Q: A leucine sits beside a short loop on the target, a DJ-1/PfpI domain-containing protein, at a site approached by a nanobody. These are the sequences.

Target: MRAVFVIAKQNFRDEELFHSKEELEKKGIQTKIASTIKGPCLGSKGETAEAELSLEEINSDEFDAIVFVGGSGSSVFFNNKTALSLARTFFEEKKVVGAICIAPSILANAWLLKGKKVTSFPSEESNLKEKGAKYTGKPVESDGKIITANGPGAARDFGKKIVELLA

Starting nanobody: QVQLQESGGGLVQAGGSLRLSCAASGRSLSKDAMGWFRQAPGKEREFVAAIVGIEGITNYADSVKGRFTISRDNAKNTVYLQMNSLKPEDTAVYYCAATIVRPGGRGDRYWGQGTQVTVSS

Computed backbone of the complex, before any changes:
Amino acid sequence: MRAVFVIAKQNFRDEELFHSKEELEKKGIQTKIASTIKGPCLGSKGETAEAELSLEEINSDEFDAIVFVGGSGSSVFFNNKTALSLARTFFEEKKVVGAICIAPSILANAWLLKGKKVTSFPSEESNLKEKGAKYTGKPVESDGKIITANGPGAARDFGKKIVELLA
Amino acid sequence: QVQLQESGGGLVQAGGSLRLSCAASGRSLSKDAMGWFRQAPGKEREFVAAIVGIEGITNYADSVKGRFTISRDNAKNTVYLQMNSLKPEDTAVYYCAATIVRPGGRGDRYWGQGTQVTVSS
Repeated sequence: MRAVFVIAKQNFRDEELFHSKEELEKKGIQTKIASTIKGPCLGSKGETAEAELSLEEINSDEFDAIVFVGGSGSSVFFNNKTALSLARTFFEEKKVVGAICIAPSILANAWLLKGKKVTSFPSEESNLKEKGAKYTGKPVESDGKIITANGPGAARDFGKKIVELLA
Repeated sequence: QVQLQESGGGLVQAGGSLRLSCAASGRSLSKDAMGWFRQAPGKEREFVAAIVGIEGITNYADSVKGRFTISRDNAKNTVYLQMNSLKPEDTAVYYCAATIVRPGGRGDRYWGQGTQVTVSS
């Protein structure tokens, strides 16, 4: 099982990446990190992560899950055509599509959430509802292969739920 | 293998300014991350500011945005923290940190010994 985490170049939320990634790795799931371009990325809490892939280098055949990490910087993906297309491709291929914090708006903007039970950071509630989602506001929510979470405090449970969906 | 030496701490009145320096040795850090954390008495160490990569991408903690500026001189392998409009709440030991970036994960973190900044009201 293989997962790709998508993070912003700046201001990704450290816990949302590292805690969820750690839960996947504990269960033997291989992980890679991608961003808009390859190279070092800087989290809002001062941690760093190396993006091994650009978005364009993500091949869905190589992964069983795509996970969009939040943080204020992840808004760069909200209207990024490649990010939206990746979310759609993984969904159409019946693979796990995850998003945490503000990142569920990426899935909403890709029109993947109509009729789906979802959560997010509170700032994104109106956008998700406008795009047809059934907003629950729970810390972690899943509907089929779509999994969402509301922020850094949910990062470990988010990761554990992704593991369950990949099992 | 990486050593960090901070300087520039001291006592200053509220509203004043200080500039911290951190010289690195052992390897060039121009492609890696350098930054500052601080620890007030009885509190956990918290992030202040960082600069990463050749592009010089920067981040700041919300509590210091607009008042503090991080910069780097790659020729001197040195990072600076310009601290303006200082408040008593900025009183802490300031630690320089360097992170050697690794593919696909967290990097290796190195710390200086710290420099005291005290802001009197």

How do they meet?

A: The nanobody's CDR2 covers that leucine, Leu42, while CDR3 lies along the target's Glu47 to Glu50 and reaches helical Phe18 and Lys21. Numbering is sequential along each chain, not an antibody scheme. All structures and outcomes here are computed predictions, plausible but untested by experiment.

Q: In CDR3, Pro103 only grazes the target's Glu50 and Glu52. What does P103I do?

A: Predicted binding is stronger, and this candidate becomes the current lead. Ile103 rests against Glu50, probably because its branched hydrocarbon reaches the glutamate's nonpolar stem better than proline's ring.

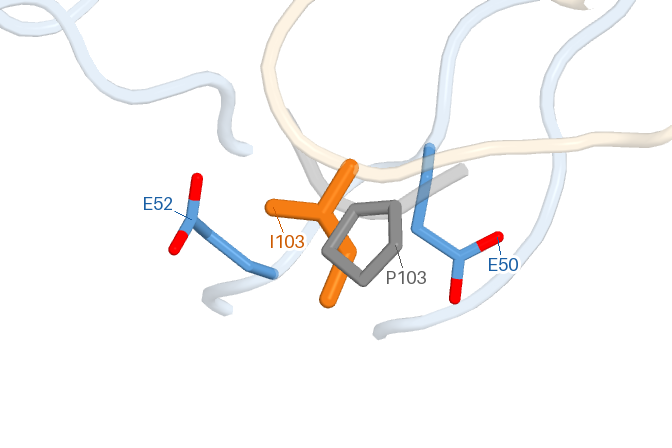
P103I beside Glu50 and Glu52, with the old side chain gray, the new one orange and target residues blue. These views use one predicted model apiece and draw its polar contacts as dashes; the description keeps to bonds found in a majority of the models.

Q: Arg109 in CDR3 hydrogen-bonds to the target's Gly46 backbone and forms a salt bridge with Glu47. What about R109Y?

A: The swap is expected to reduce affinity sharply and is dropped. No reliable binding arrangement emerges, perhaps because tyrosine lacks the charge to pair with Glu47.

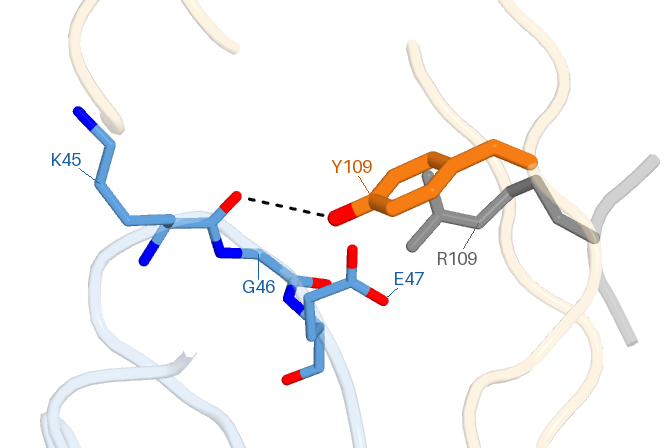
R109Y with the target's Lys45, Gly46 and Glu47.

Q: Gly105 in CDR3 brushes the target's Phe18, Lys21, Thr48 and Ala49. And G105K?

A: Predicted binding is much stronger, giving a new lead. The lysine itself only skims Phe18, Ile33, Thr48, Ala49 and Glu50. Elsewhere, the binder's Asn59 gains a hydrogen bond to Gln10, Thr99 meets Thr48, and Arg102 pairs backbones with Glu50. The benefit may come from the loop seating better.

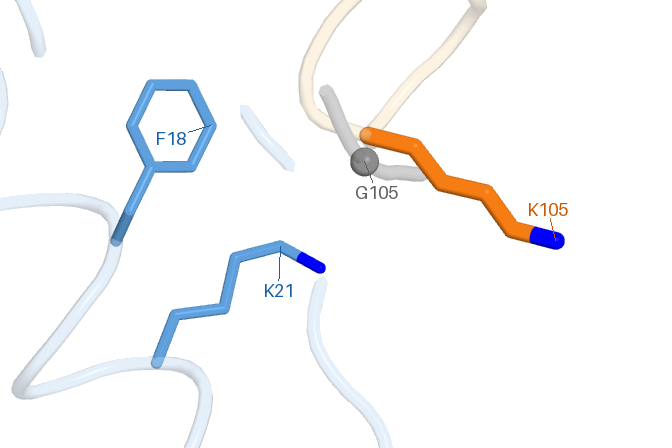
G105K with the target's Phe18 and Lys21.

Q: Next door, Arg106 lies against the target's Phe18 and Glu47, forming a salt bridge with the latter. How does R106K compare?

A: Predicted binding is essentially unchanged, so arginine stays. Lysine touches both residues without the salt bridge, suggesting that packing matters more here than the charge pair.

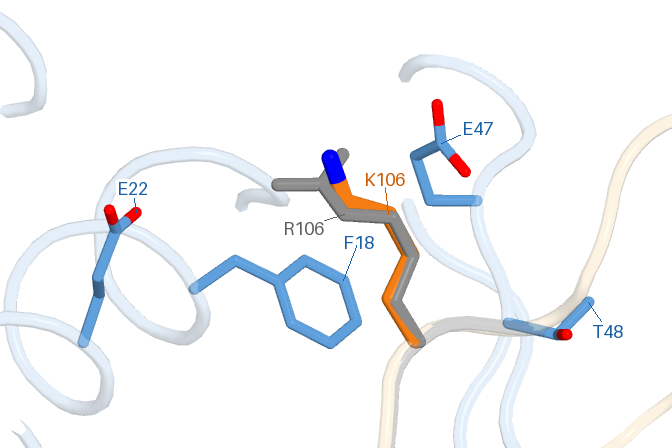
R106K among the target's Phe18, Glu22, Glu47 and Thr48.

Q: Thr99 in CDR3 rests on the target's Thr48. What comes of T99D?

A: This is expected to reduce affinity and is not kept. Aspartate retains the contact and hydrogen-bonds to Thr48's side chain and backbone, but repulsion from nearby Glu47 probably outweighs that.

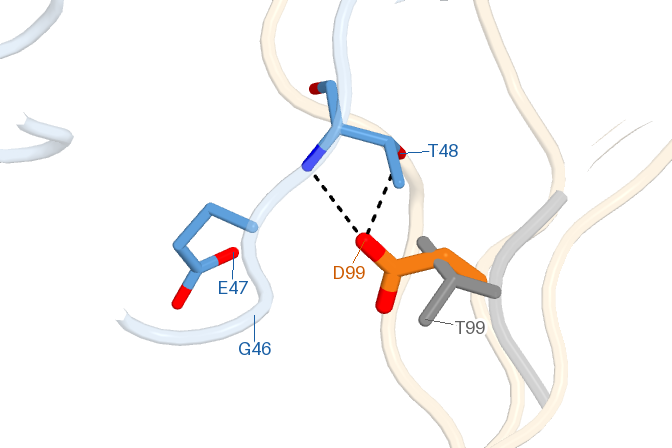
T99D with the target's Gly46, Glu47 and Thr48.

Q: Arg102 in CDR3 pairs its backbone with that of the target's Glu50. What happens with R102Y?

A: Predicted binding is weaker, so the current lead stands. The backbone bond survives, leaving the contacts unable to explain the loss. Giving up positive charge near an acidic strand might contribute.

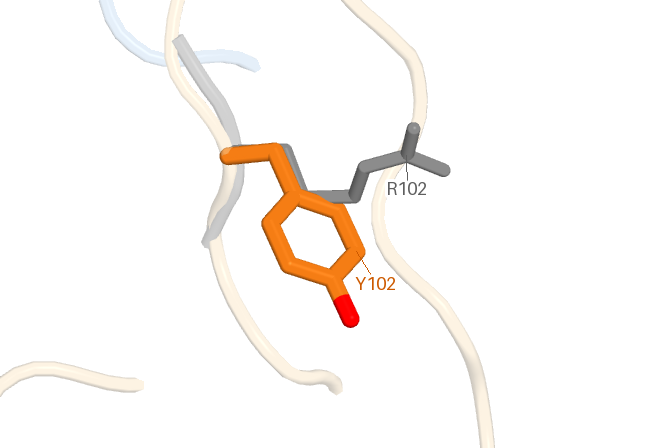
R102Y, with no target residue close enough to be drawn.

Q: Gly107 in CDR3 makes a backbone hydrogen bond with the target's Thr48 backbone. How does G107A fare?

A: It is expected to reduce affinity greatly and is set aside. The complex cannot be modelled with confidence. Even a methyl may crowd the paired backbones or disfavor the loop's shape.

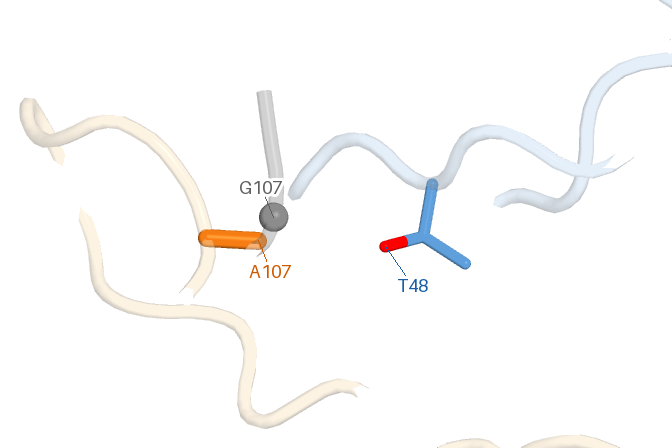
G107A beside the target's Thr48.

Q: Gly104 in CDR3 uses its backbone to hydrogen-bond with the target's Lys21 and the Glu50 backbone. What about G104A?

A: Predicted binding is much weaker, and glycine stays. Alanine keeps both bonds and touches Ile33, but the binder's Asn59 loses its bond to Asn11. The methyl may nudge the whole nanobody out of position.

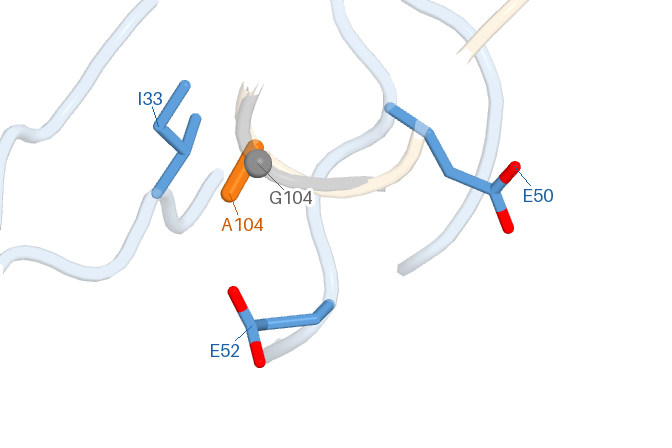
G104A with the target's Ile33, Glu50 and Glu52.

Q: And G104T, replacing that same glycine bonded to Lys21 and Glu50?

A: This too is expected to reduce affinity sharply and is discarded. The binder's placement becomes uncertain, consistent with a turn that has little room for a side chain.

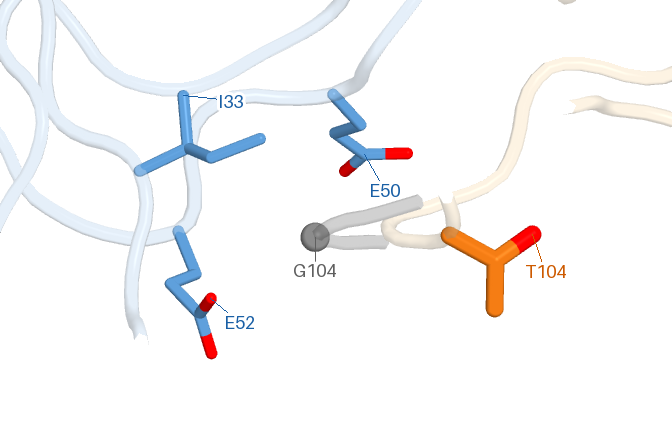
G104T laid onto the earlier design's pose, with the target's Ile33, Glu50 and Glu52.

Q: In CDR1, Ala33 makes slight contact with the target's Thr48. What does A33S do?

A: Predicted binding is weaker, so alanine remains. Serine grazes Leu42 and Thr48, while the binder's Val101 loses contact with Thr48. An unpartnered hydroxyl may suit this rather nonpolar spot poorly.

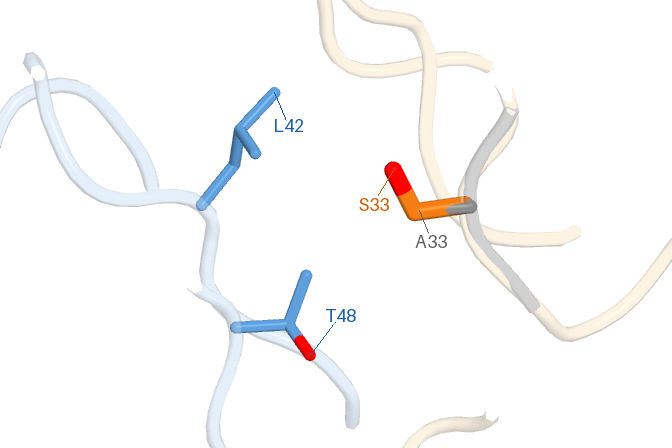
A33S with the target's Leu42 and Thr48.

Q: Back at Thr99, which rests on the target's Thr48, how does T99S compare?

A: Predicted affinity is about level, and the current lead is retained. Serine touches Thr48 and hydrogen-bonds to it, while the binder's Val52 loses contact with Pro40. The changes may offset each other, and either small, neutral side chain seems acceptable.

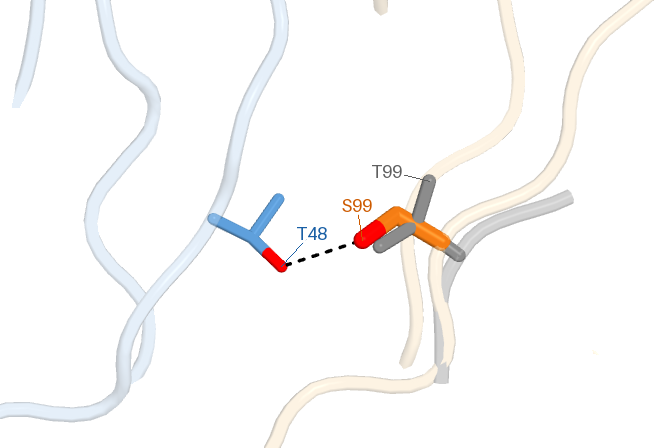
T99S beside the target's Thr48.

Q: Val52 in CDR2 sits against the target's Pro40 and Leu42. What follows from V52A?

A: The swap is expected to reduce affinity and is left behind. Alanine reaches only Leu42. The binder's Ile57 shifts from Gln10 to Leu42, and Asn59 loses its bonds to Gln10 and the Leu42 backbone. New contacts from Ala33 to the target's Thr48 and from Phe37 to its Gly46 apparently cannot make up for the lost bulk.

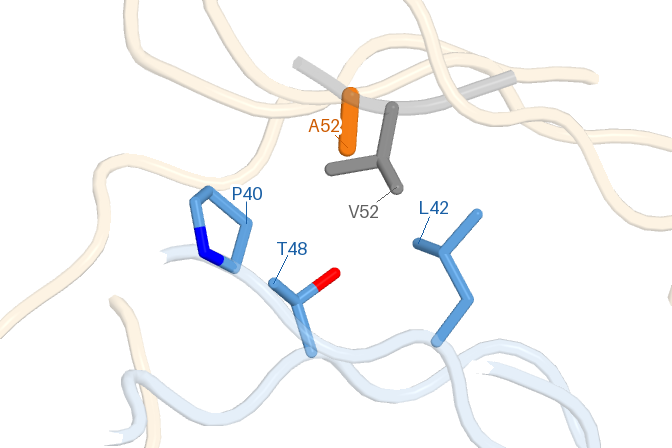
V52A with the target's Pro40, Leu42 and Thr48.

Q: Val101 in CDR3 nestles among the target's Pro40, Thr48 and Glu50. What about V101L?

A: Predicted binding is far weaker, so valine stays. Leucine keeps Pro40 and Thr48 but loses Glu50. The binder's Arg102 also loses its backbone bond to Glu50, and Asn59 its bond to Gln10. The longer side chain probably props the loop away.

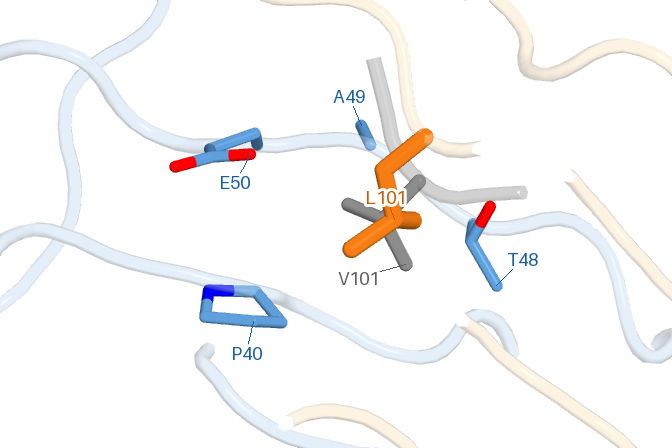
V101L among the target's Pro40, Thr48, Ala49 and Glu50.

Q: Returning to Gly107 and its backbone bond with the target's Thr48, what does G107V do?

A: It is expected to reduce affinity greatly and is not adopted. As with alanine, no dependable complex is predicted, suggesting this close approach needs glycine.

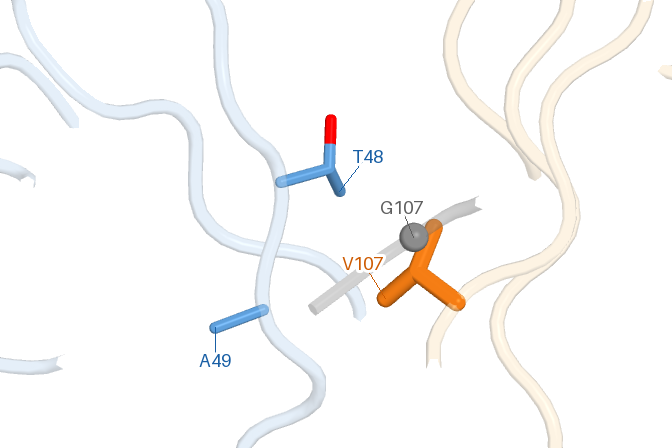
G107V with the target's Thr48 and Ala49.

Q: In the current lead, Ile103 lies against the target's Glu50 and Glu52. How about I103R?

A: Predicted binding is much weaker, and isoleucine is kept. Despite its opposite charge, arginine only brushes the glutamates and forms no salt bridge. Close nonpolar contact seems to be what counts here.

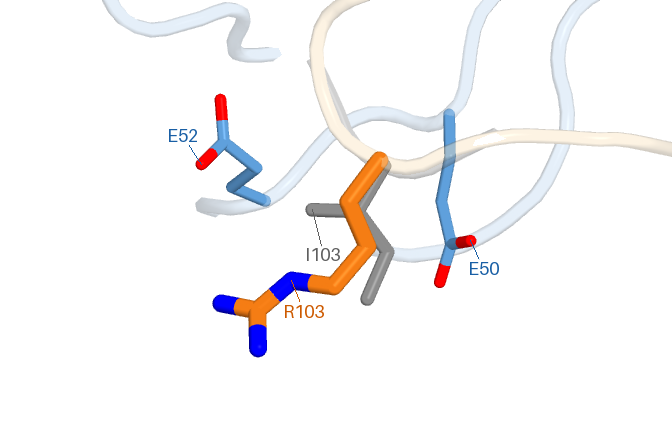
I103R beside the target's Glu50 and Glu52.

Q: What about V101I, at the valine touching the target's Pro40, Thr48 and Glu50?

A: This is expected to reduce affinity sharply, so the current lead holds. Isoleucine retains only Pro40. The binder's Arg102 loses its bond to Glu50, and Asn59 its bonds to Gln10 and the Leu42 backbone. As with leucine, one extra carbon seems too much.

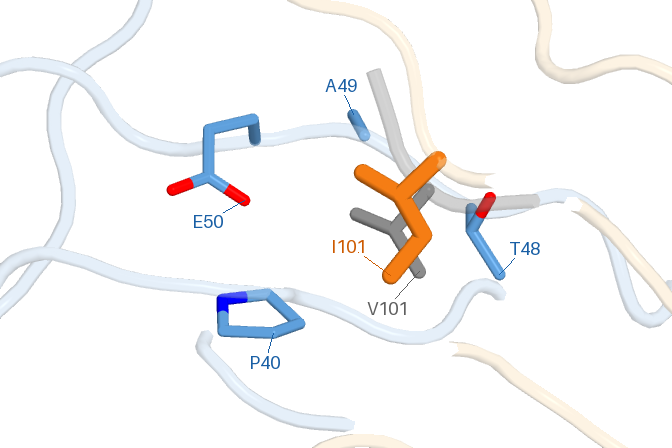
V101I among the target's Pro40, Thr48, Ala49 and Glu50.

Q: Arg109 still engages the target's Gly46 backbone and Glu47. What happens with R109V?

A: Predicted binding is far weaker, and arginine remains. The docking is again unresolved. Like tyrosine, valine is uncharged, and it probably cannot replace either polar link.

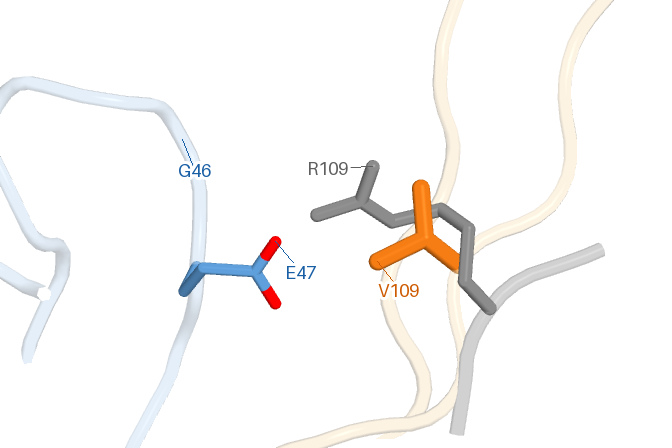
R109V with the target's Gly46 and Glu47.

Q: And V52L, at the CDR2 valine against the target's Pro40 and Leu42?

A: The swap is expected to enhance affinity and is carried forward. Leucine keeps both contacts and adds Cys41. Given the result with alanine, this patch appears to reward more nonpolar bulk.

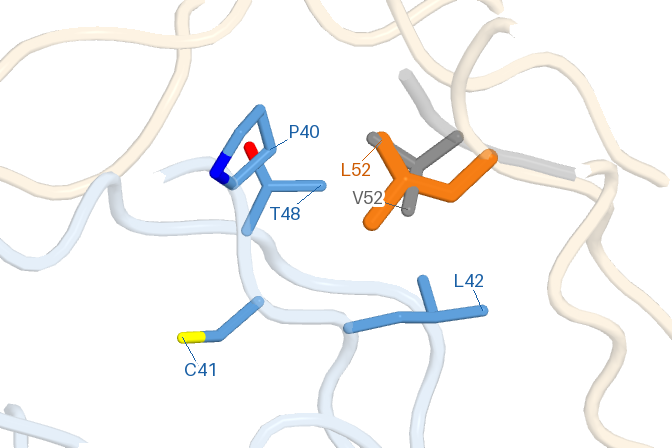
V52L with the target's Pro40, Cys41, Leu42 and Thr48.

Q: Which candidate is best overall?

A: The one combining P103I, G105K and V52L. Its interface is confidently modelled, and predicted binding is much stronger than at the start.

Final nanobody: QVQLQESGGGLVQAGGSLRLSCAASGRSLSKDAMGWFRQAPGKEREFVAAILGIEGITNYADSVKGRFTISRDNAKNTVYLQMNSLKPEDTAVYYCAATIVRIGKRGDRYWGQGTQVTVSS

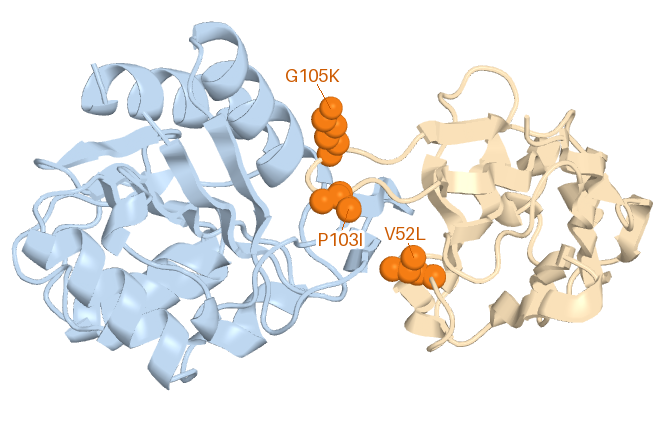
The whole final complex, with the target pale blue, the binder pale orange and side chains that differ from the start as orange spheres.

Q: What does this target want from a binder?

A: The predictions favor nonpolar side chains of the right size: leucine at binder position 52 over Pro40 to Leu42, valine at 101, isoleucine at 103 and alanine at 33. They favor glycine at 104 and 107, where CDR3 pairs backbones with the target's Glu50 and Thr48, and arginine at 109 for Gly46 and Glu47. Lysine at 105 and arginine at 102 are also preferred, for less clear reasons. Position 106 accepts arginine or lysine, and 99 threonine or serine.

The binder's Asn59 bonds to the target's Gln10, Asn11 and the backbone of Leu42 and Gly43, while framework Phe47 covers Ser44 to Gly46, though neither was varied. The predictions disfavor negative charge at 99 near Glu47, side chains on the two glycines, extra bulk at 101, less bulk at 52, and trading the packing at 103 for positive charge.